Design review of a nanobody against a nuclear transport factor 2 family protein

The site on this target, a nuclear transport factor 2 family protein from Actinomycetes, posed a mixed chemical problem. A binder had to cover hydrophobic side chains spread over helix, strands and loops, while accommodating charged residues and backbone groups that need polar partners. Nothing was measured experimentally; all structures and binding effects were computational predictions.

Target sequence: MSCRAVVIFHVLPTIPEEVDTVVERILVDGPDAVVAGEIRQTARATRRPYRARFALHLTVENGLITRHHVYEDSLTVARAFDPN

Starting nanobody (VHH): EVQLVESGGGLVQPGGSLRLSCAASGFTFSGRIMAWFRQAPGKEREGVSGILTSDGFTYYADSVKGRFTISSDNAKNTVYLQMNSLRPEDTAVYYCARINLIFFSSSGVYAYAYWGKGTLVTVSS

Folding the sequences together gives this model.
């Protein structure tokens, strides 16, 4: 299964929580894919909504994700989780 | 609320063509991973094709590559699946899906889907 197949059809348990991800671009080079966009979530501990730009690097081998790494606006995320 | 309404299914002879439509509402259409899945009697639901509505990235399962074409019309909030050279093994209920990526730094990458009700495609003599 190619990287493209894993990104599009990797549908695992239906999760009822509201997460709204906007995807701007998907880039694929061999076994690697980068998904770039903006995620919108609520930090559970503080109940603060936030929007953070991200890039998700996936590596796929034999139809399985063997590596994933999220690069995101960590300051925005940290502020959303700050109890003050 | 997210709504996905499929249409265009029907009975067609082997070698024929059909065009499926998925009219979407209740969300901003651009920037979404939209996909077609299908489920034949007695089988698990399987991915057929996908499209990213922001940049036009597309994917096809090997079993349909070269015969099926996915497209979108962002002005109409609609995804299409053009199915050519149809075979009896393409018989299934076809579902439109909007796929939402979910990831947490410690938990991994997941997908969660909104589903349409499906449209039946029957390929038979």
């Amino acid at each position: 299964m190619s990287c493209r197949a894993v990104v599009i059809f990797h549908v695992l348990p239906t999760i009822p929580e509201e997460v709204d991800t906007v995807v701007e671009r998907i880039l694929v080079d061999g076994p690697d894919a980068v998904v770039a966009g903006e995620i919108r979530q609520t930090a559970r501990a503080t109940r603060r909504p936030y929007r953070a730009r991200f890039a998700l690097h996936l590596t796929v081998e034999n139809g399985l994700i063997t590596r994933h790494h999220v690069y995101e606006d960590s300051l925005t995320v940290a502020r959303a989780f700050d109890p003050n | 609320e997210v709504q996905l309404v499929e249409s265009g299914g029907g009975l067609v002879q082997p070698g024929g063509s059909l065009r499926l439509s998925c009219a979407a509402s209740g969300f901003t259409f651009s920037g979404r991973i939209m996909a077609w899945f299908r489920q034949a009697p007695g089988k698990e639901r399987e991915g057929v094709s996908g499209i990213l509505t922001s940049d036009g990235f597309t994917y096809y399962a090997d079993s349909v590559k070269g015969r099926f074409t996915i497209s979108s019309d962002n002005a109409k909030n609609t995804v299409y699946l053009q199915m050519n050279s149809l075979r009896p093994e393409d018989t299934a209920v076809y579902y439109c899906a909007r796929i939402n990526l979910i990831f947490f730094s410690s938990s991994g990458v997941y997908a969660y889907a909104y589903w349409g009700k499906g449209t039946l495609v029957t390929v038979s003599s």

Numbering runs sequentially along each chain, without an antibody scheme. Each variant was compared with its parent, the best design at that point.

My read on R32H+D55N was a probable large loss in predicted affinity. Binder R32 had formed a salt bridge with target D20 and a hydrogen bond to the T21 backbone, while binder D55 had engaged target R25 and the I26 backbone in the same ways. Removing these charges plausibly hurt, but no reliable complex emerged to show it. The starting design remained the parent.

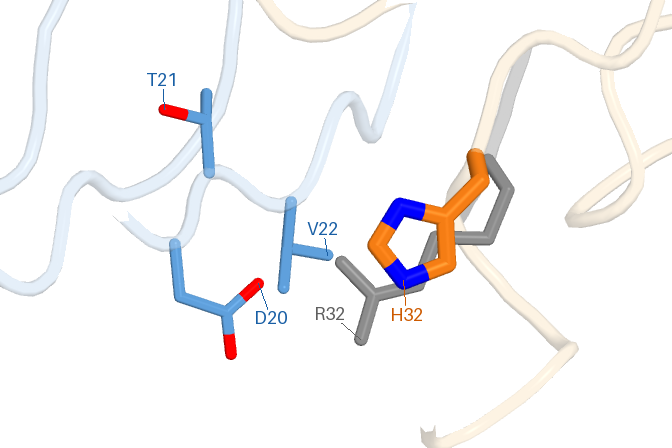
Binder R32H beside target D20, T21 and V22, with the old side chain gray, the new one orange and target residues blue. Each close-up shows one of several predicted models, with close polar atoms joined by dashes; only those that persist from model to model count as bonds in the text.

With Y59V+F103Y, the complex was predicted to form more readily. Binder Y103 kept the ring contacts with target I39, F54 and V70 and added a hydrogen bond to E72, suggesting that tyrosine suited a hydrophobic patch with an acidic edge. The smaller binder V59 still covered target R4, A5, I8 and F9. Elsewhere, binder I33 reached target I26, binder L101 reached target V35, and the binder T58 backbone bonded to target R4. Both substitutions were carried forward.

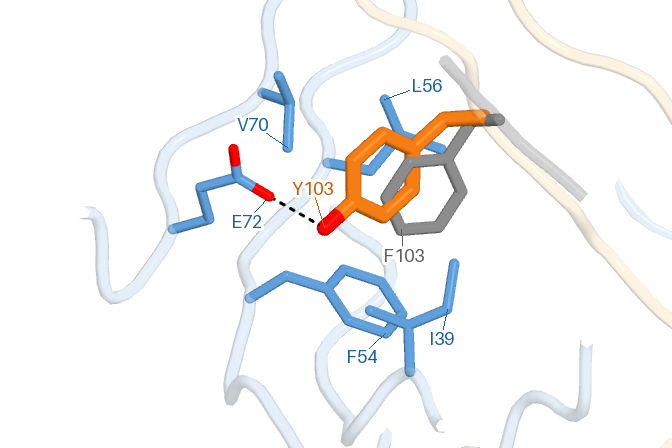
Binder F103Y among target I39, F54, L56, V70 and E72.

G31S+D55S yielded a binder expected to grip about as firmly as the parent, which was kept. Binder S31 preserved the backbone pairing with target V23. Binder S55 gave up the salt bridge to target R25 and the bond to the I26 backbone, so neither appeared essential here, although a new contact between binder A111 and target V11 may have compensated.

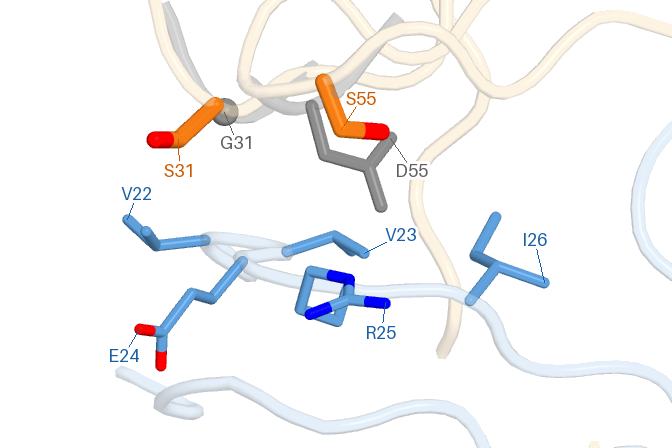
Binder G31S and D55S along target V22 through I26.

Once F57Y+Y103F was in the sequence, predicted affinity was lower, and the pair was dropped. Binder F103 retained its hydrophobic neighbours but had no hydroxyl to offer target E72. Binder Y57 held target R4 and I26 while losing I8 and V28, and the nearby hydrogen bonds from binder D55 and T58 disappeared. Either substitution could have been responsible.

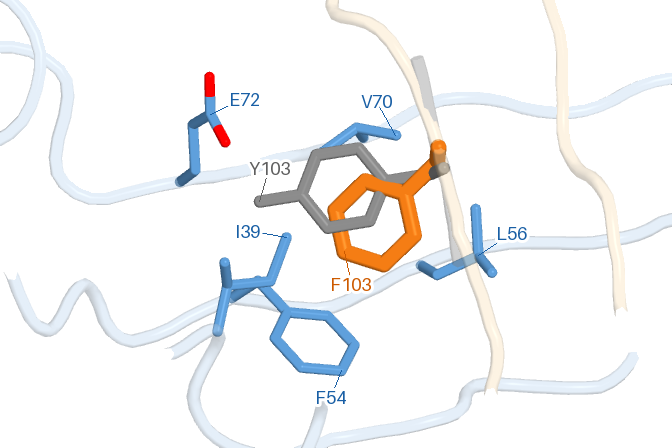
Binder Y103F with target I39, F54, L56, V70 and E72.

In summary, F57Y+Y103F+A113P was a predicted setback. Binder P113 settled against target V11, and binder Y57 now hydrogen-bonded to target R4. However, the bond to target E72 was again absent, and binder I33 lost target V23 and I26. Adding proline did not rescue the aromatic exchanges, and the parent stood.

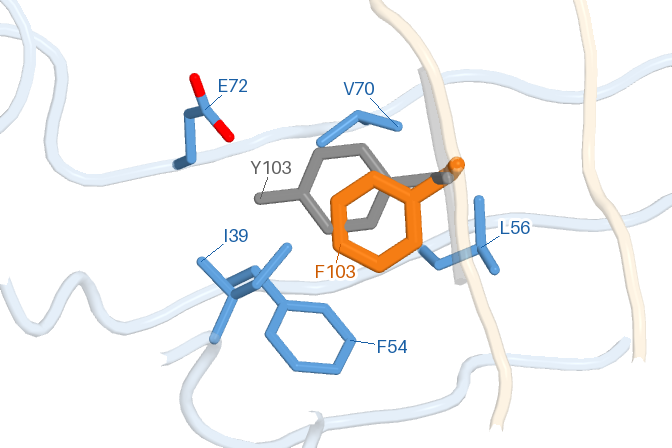
Binder Y103F facing target I39, F54, V70 and E72.

I read D55M+I99E+N100V as a probable steep fall in computed affinity, and it was not retained. Binder N100 had hydrogen-bonded to target V19 and T21, which a valine side chain cannot do. I99E put a charge where the binder had met target V11, and D55M removed the charge opposite target R25. Without a dependable bound model, these remained possible causes only.

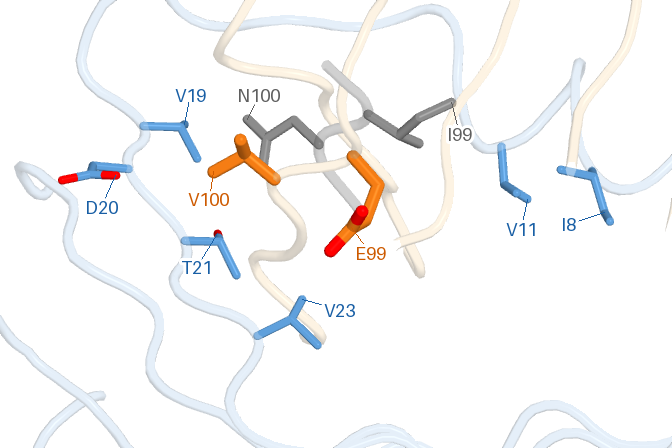
Binder N100V and I99E near target I8, V11, V19, D20 and T21.

After L52P+L101Y+Y103T, the complex was expected to form far less readily, leaving the parent in place. Binder L52 had rested on target V23, R25 and I26, and binder L101 on target V35. Proline could have distorted CDR2, while threonine was probably too short to span target I39, F54, V70 and E72 as binder Y103 had. The variant could not be placed with confidence.

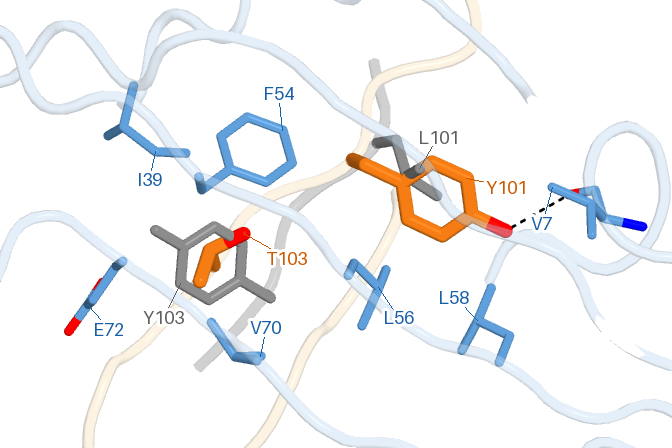
Binder L101Y and Y103T with target V7, I39, F54, L56 and E72.

L101Y+Y112F gave a binder modelled to hold on about as firmly as the parent, and was not adopted. Binder Y101 kept its backbone bond to target T21, traded V35 for L56 and bonded to the V7 backbone. Binder F112 shifted from target T14 and I15 to P16. This tolerance suggested that L101Y alone had not caused the preceding collapse.

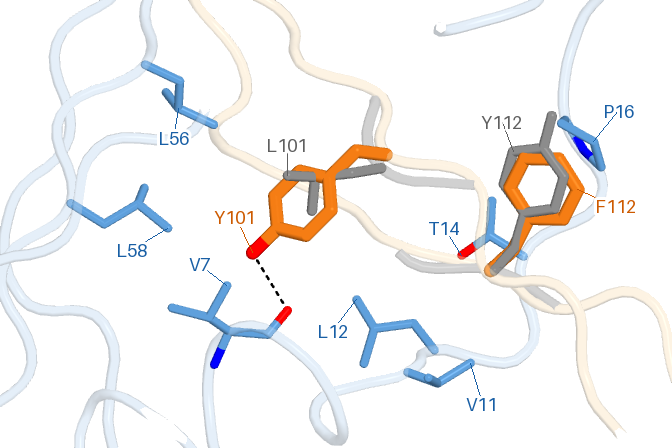
Binder L101Y and Y112F near target V7, T14, P16 and L56.

With L52M+Y110L+Y114L in place, predicted affinity was much lower, and the parent was kept. Methionine replaced the branched leucine lying against target V23, R25 and I26, and Y110L removed the ring that covered target L12. Binder Y114 had made no consistent target contact, so any effect there was presumably indirect. No trustworthy structure was available to separate these possibilities.

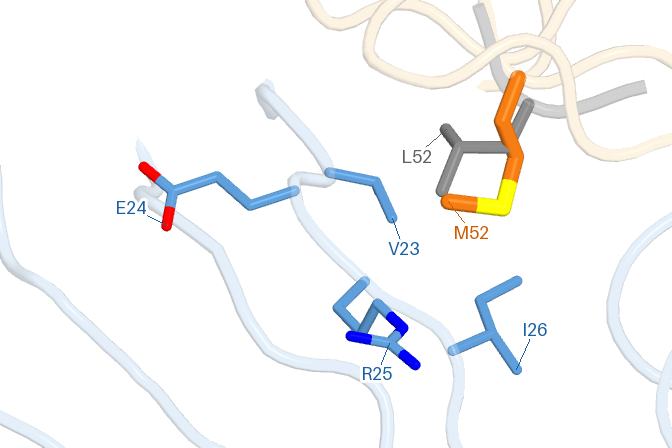
Binder L52M beside target V23, E24, R25 and I26.

F57K+Y103L+G108T amounted to a predicted setback and was discarded. Binder K57 lost target I8, I26 and V28 and brought a positive charge close to R4 and R25, a likely repulsion. Binder L103 reached target I39 and F54 but no longer V70 or E72. Binder T108, like the glycine, only grazed target H68, although binder S107 gained a backbone bond to that histidine.

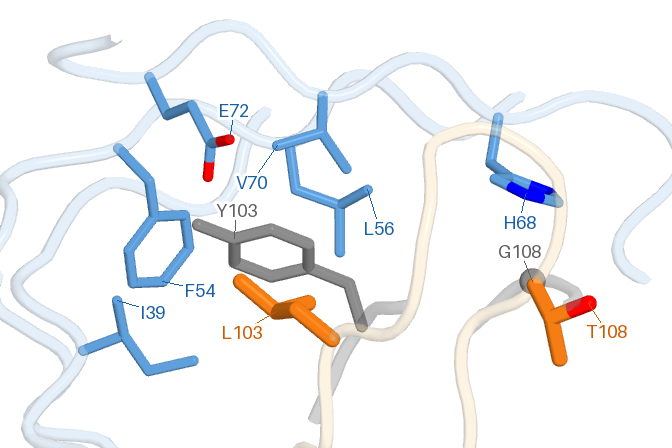
Binder Y103L and G108T with target I39, F54, H68, V70 and E72.

My read on G31M+T58I+A111G was a probable gain in predicted affinity. Binder M31 kept the backbone pairing with target V23 and laid its long side chain over V22, V23 and E24. Binder G111 paired with the backbone of target H10 as well as L12, perhaps because losing the methyl group allowed a closer approach. Binder I58 preserved the backbone bond to target R4, while binder D55 lost its bond to target I26. All three substitutions entered the parent, with their separate shares unresolved.

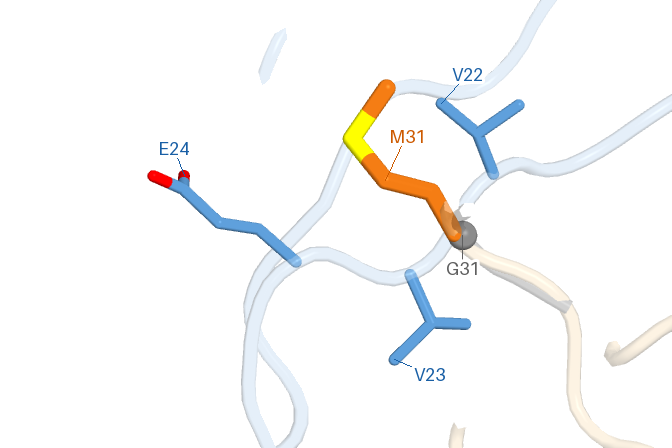
Binder G31M beside target V22, V23 and E24.

With I99L+V109I, the complex was predicted to form less readily, so the parent stayed. Binder residue 99 moved from target V11 to I8, and neighbouring binder N100 lost a hydrogen bond to target T21. Binder I109 kept target L56 and L58 but lost H68. Both substitutions preserved hydrophobicity, which suggested that shape mattered at one or both positions.

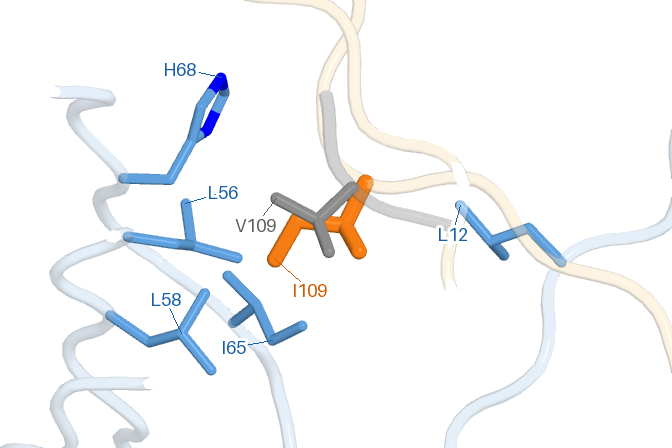
Binder V109I among target L12, L56, L58, I65 and H68.

D55E+F104Y yielded a binder predicted to grip more firmly, and it became the parent. Binder F104 had only brushed target H68, whereas Y104 lay against target V19, I39 and Q41 and hydrogen-bonded to Q41. Binder E55 maintained the salt bridge with target R25. Binder L101 also gained target L56, and binder V109 a backbone bond to target H10. The new contacts pointed toward the tyrosine, but it was not tested alone.

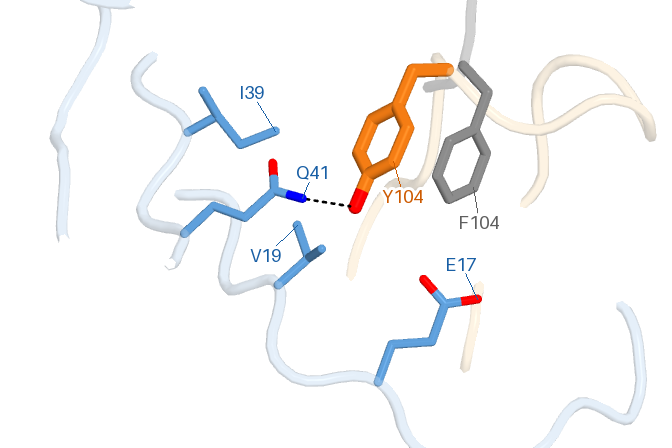
Binder F104Y with target E17, V19, I39 and Q41.

Once S54N+I102A+Y103H was introduced, computed affinity was lower, and the set was dropped. Binder H103 made no lasting contact where tyrosine had joined the hydrophobic patch and bonded to target E72, perhaps because histidine is smaller and more polar. Binder A102 scarcely reached target V19, and binder N54 kept the bond to the backbone of target E24 but lost that to V23.

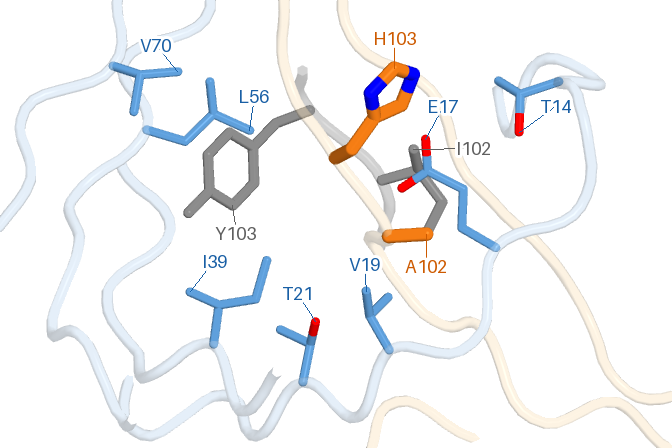
Binder Y103H and I102A near target V19, T21, I39, L56 and V70.

The predicted verdict on Y103V+Y112I was a setback, leaving the parent unchanged. Binder V103 still touched target I39, F54 and V70 but lost L56 and the bond to E72. Binder I112 held target T14 without P16, and binder L101 and Y104 lost target L56 and V19, respectively. Smaller aliphatic groups seemed to cover this surface less completely.

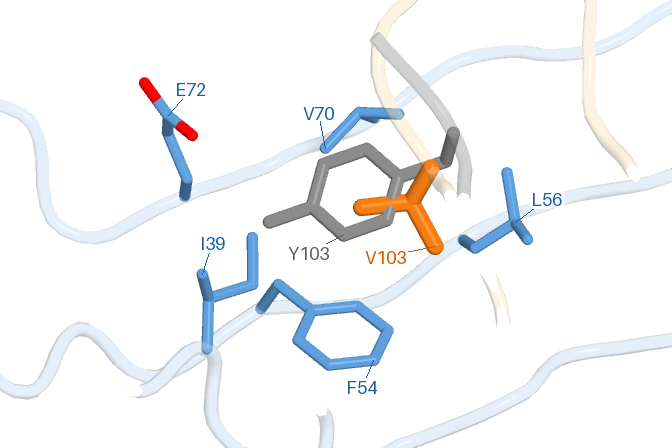
Binder Y103V among target I39, F54, L56, V70 and E72.

I read F57W+I102F as a probable loss in modelled affinity, and it was not carried forward. Binder W57 still met target R4, I8, I26 and V28, and binder F102 still met target V19, so their own contacts did not explain the result. Changes elsewhere were mixed: binder M31 lost side-chain contact with target V23, and binder L101 and Y103 left target L56, while binder Y112 gained a bond to the target V19 backbone.

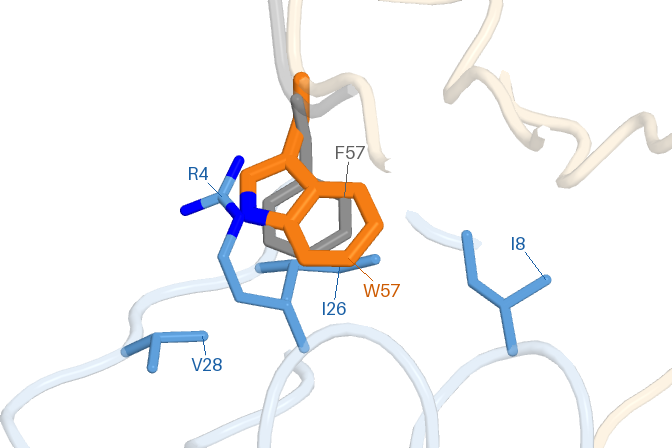
Binder F57W against target R4, I8, I26 and V28.

After I33Y+N100K+V109L, the complex was expected to form much less readily, and the parent was retained. Binder I33 had fitted against target I8, V23 and I26, and binder V109 against target L56, L58, I65 and H68, where larger residues may have been crowded. Lysine was also unlikely to reproduce the bonds from binder N100 to target V19 and T21. No credible bound arrangement emerged to check these ideas.

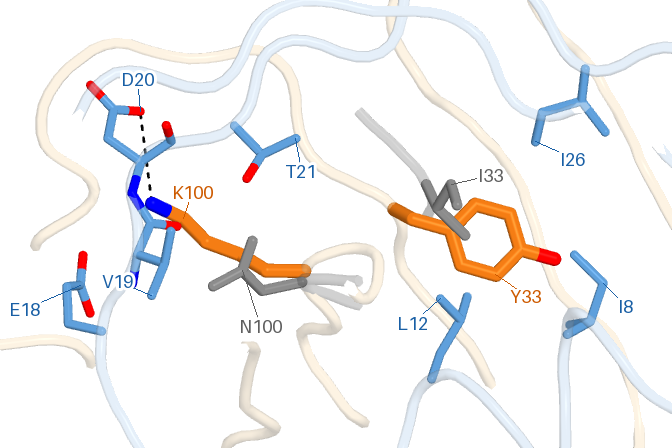
Binder N100K and I33Y near target I8, V19, D20, T21 and I26.

L52N+G111A produced a binder predicted to grip far less firmly, and was rejected. Binder N52 exchanged leucine's packing against target V23, R25 and I26 for a bond to the V23 backbone, while binder S54 lost its bonds to target V23 and E24. Binder A111 lost the backbone pairing with target H10. Two separate parts of the interface thus appeared to suffer together.

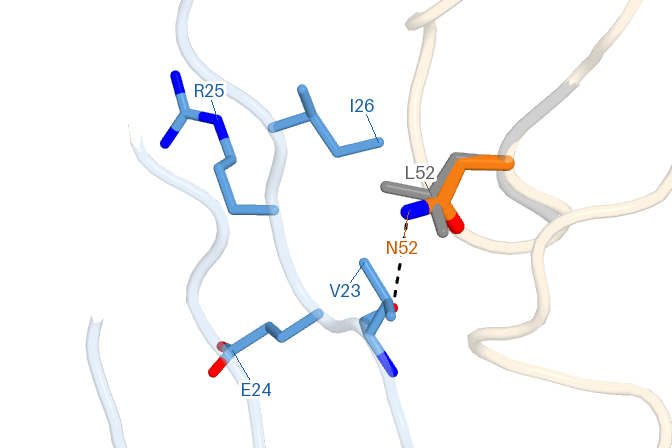
Binder L52N beside target V23, E24, R25 and I26.

With G50H+Y103W in the sequence, predicted affinity was far lower, and the parent stood. Binder G50 had made only glancing contact with target I8 and F9, but there may have been no room for histidine. Tryptophan at binder position 103 added bulk and removed the hydroxyl that had bonded to target E72. The complex was too uncertain to assign a cause.

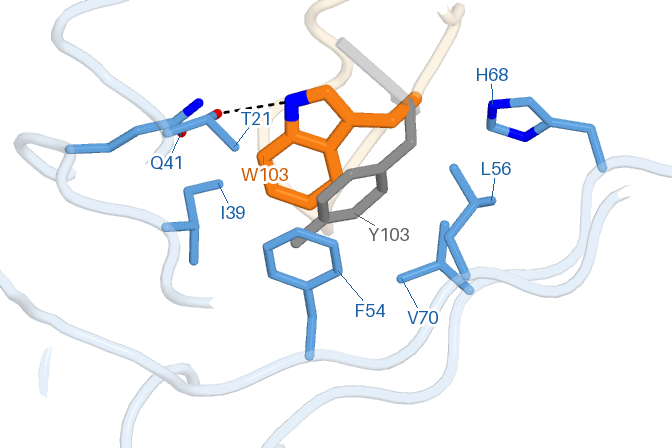
Binder Y103W among target I39, Q41, F54, L56, H68 and V70.

The best design overall carried G31M+D55E+T58I+Y59V+F103Y+F104Y+A111G. Its interface was modelled with confidence, and its predicted binding was far better than that of the starting nanobody.

Final sequence: EVQLVESGGGLVQPGGSLRLSCAASGFTFSMRIMAWFRQAPGKEREGVSGILTSEGFIVYADSVKGRFTISSDNAKNTVYLQMNSLRPEDTAVYYCARINLIYYSSSGVYGYAYWGKGTLVTVSS

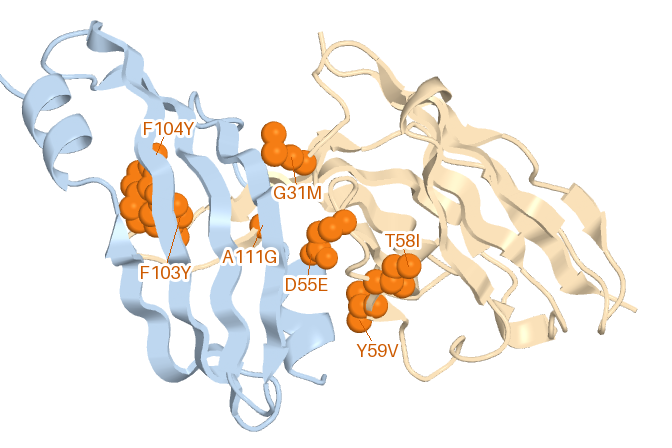
The whole final complex, with the target pale blue, the binder pale orange and side chains that differ from the start shown as orange spheres.

The predictions favored a binder that covered the target's hydrophobic strands with CDR3 rings able to hydrogen-bond at the margins. Binder Y103 lay against target I39, F54, L56 and V70 while reaching E72, and binder Y104 lay against target V19 and I39 while reaching Q41. Every variant that replaced Y103 fared worse, although each carried other substitutions.

They also favored extensive bonding to the target backbone: binder M31 and S54 along target V23 and E24, binder N100 at target V19 and T21, and binder G111 at target H10 and L12. Around these, the preferred binder side chains were hydrophobic and closely sized, with I33 and L52 over target V23 and I26, F57 and V59 against the target helix, and I99, I102 and V109 in CDR3. Binder R32 and R98 complemented target D20. An acid at binder position 55 suited target R25 but appeared dispensable, and binder positions 101 and 112 tolerated tyrosine and phenylalanine together.

The predictions disfavored variants that replaced binder L52, F57 or N100, put charge on hydrophobic contacts or positive charge near target R4 and R25, or added bulk at binder positions 33, 50 and 109. Because the substitutions came in groups, these preferences were inferences about individual positions, and whether any design really binds remained unknown.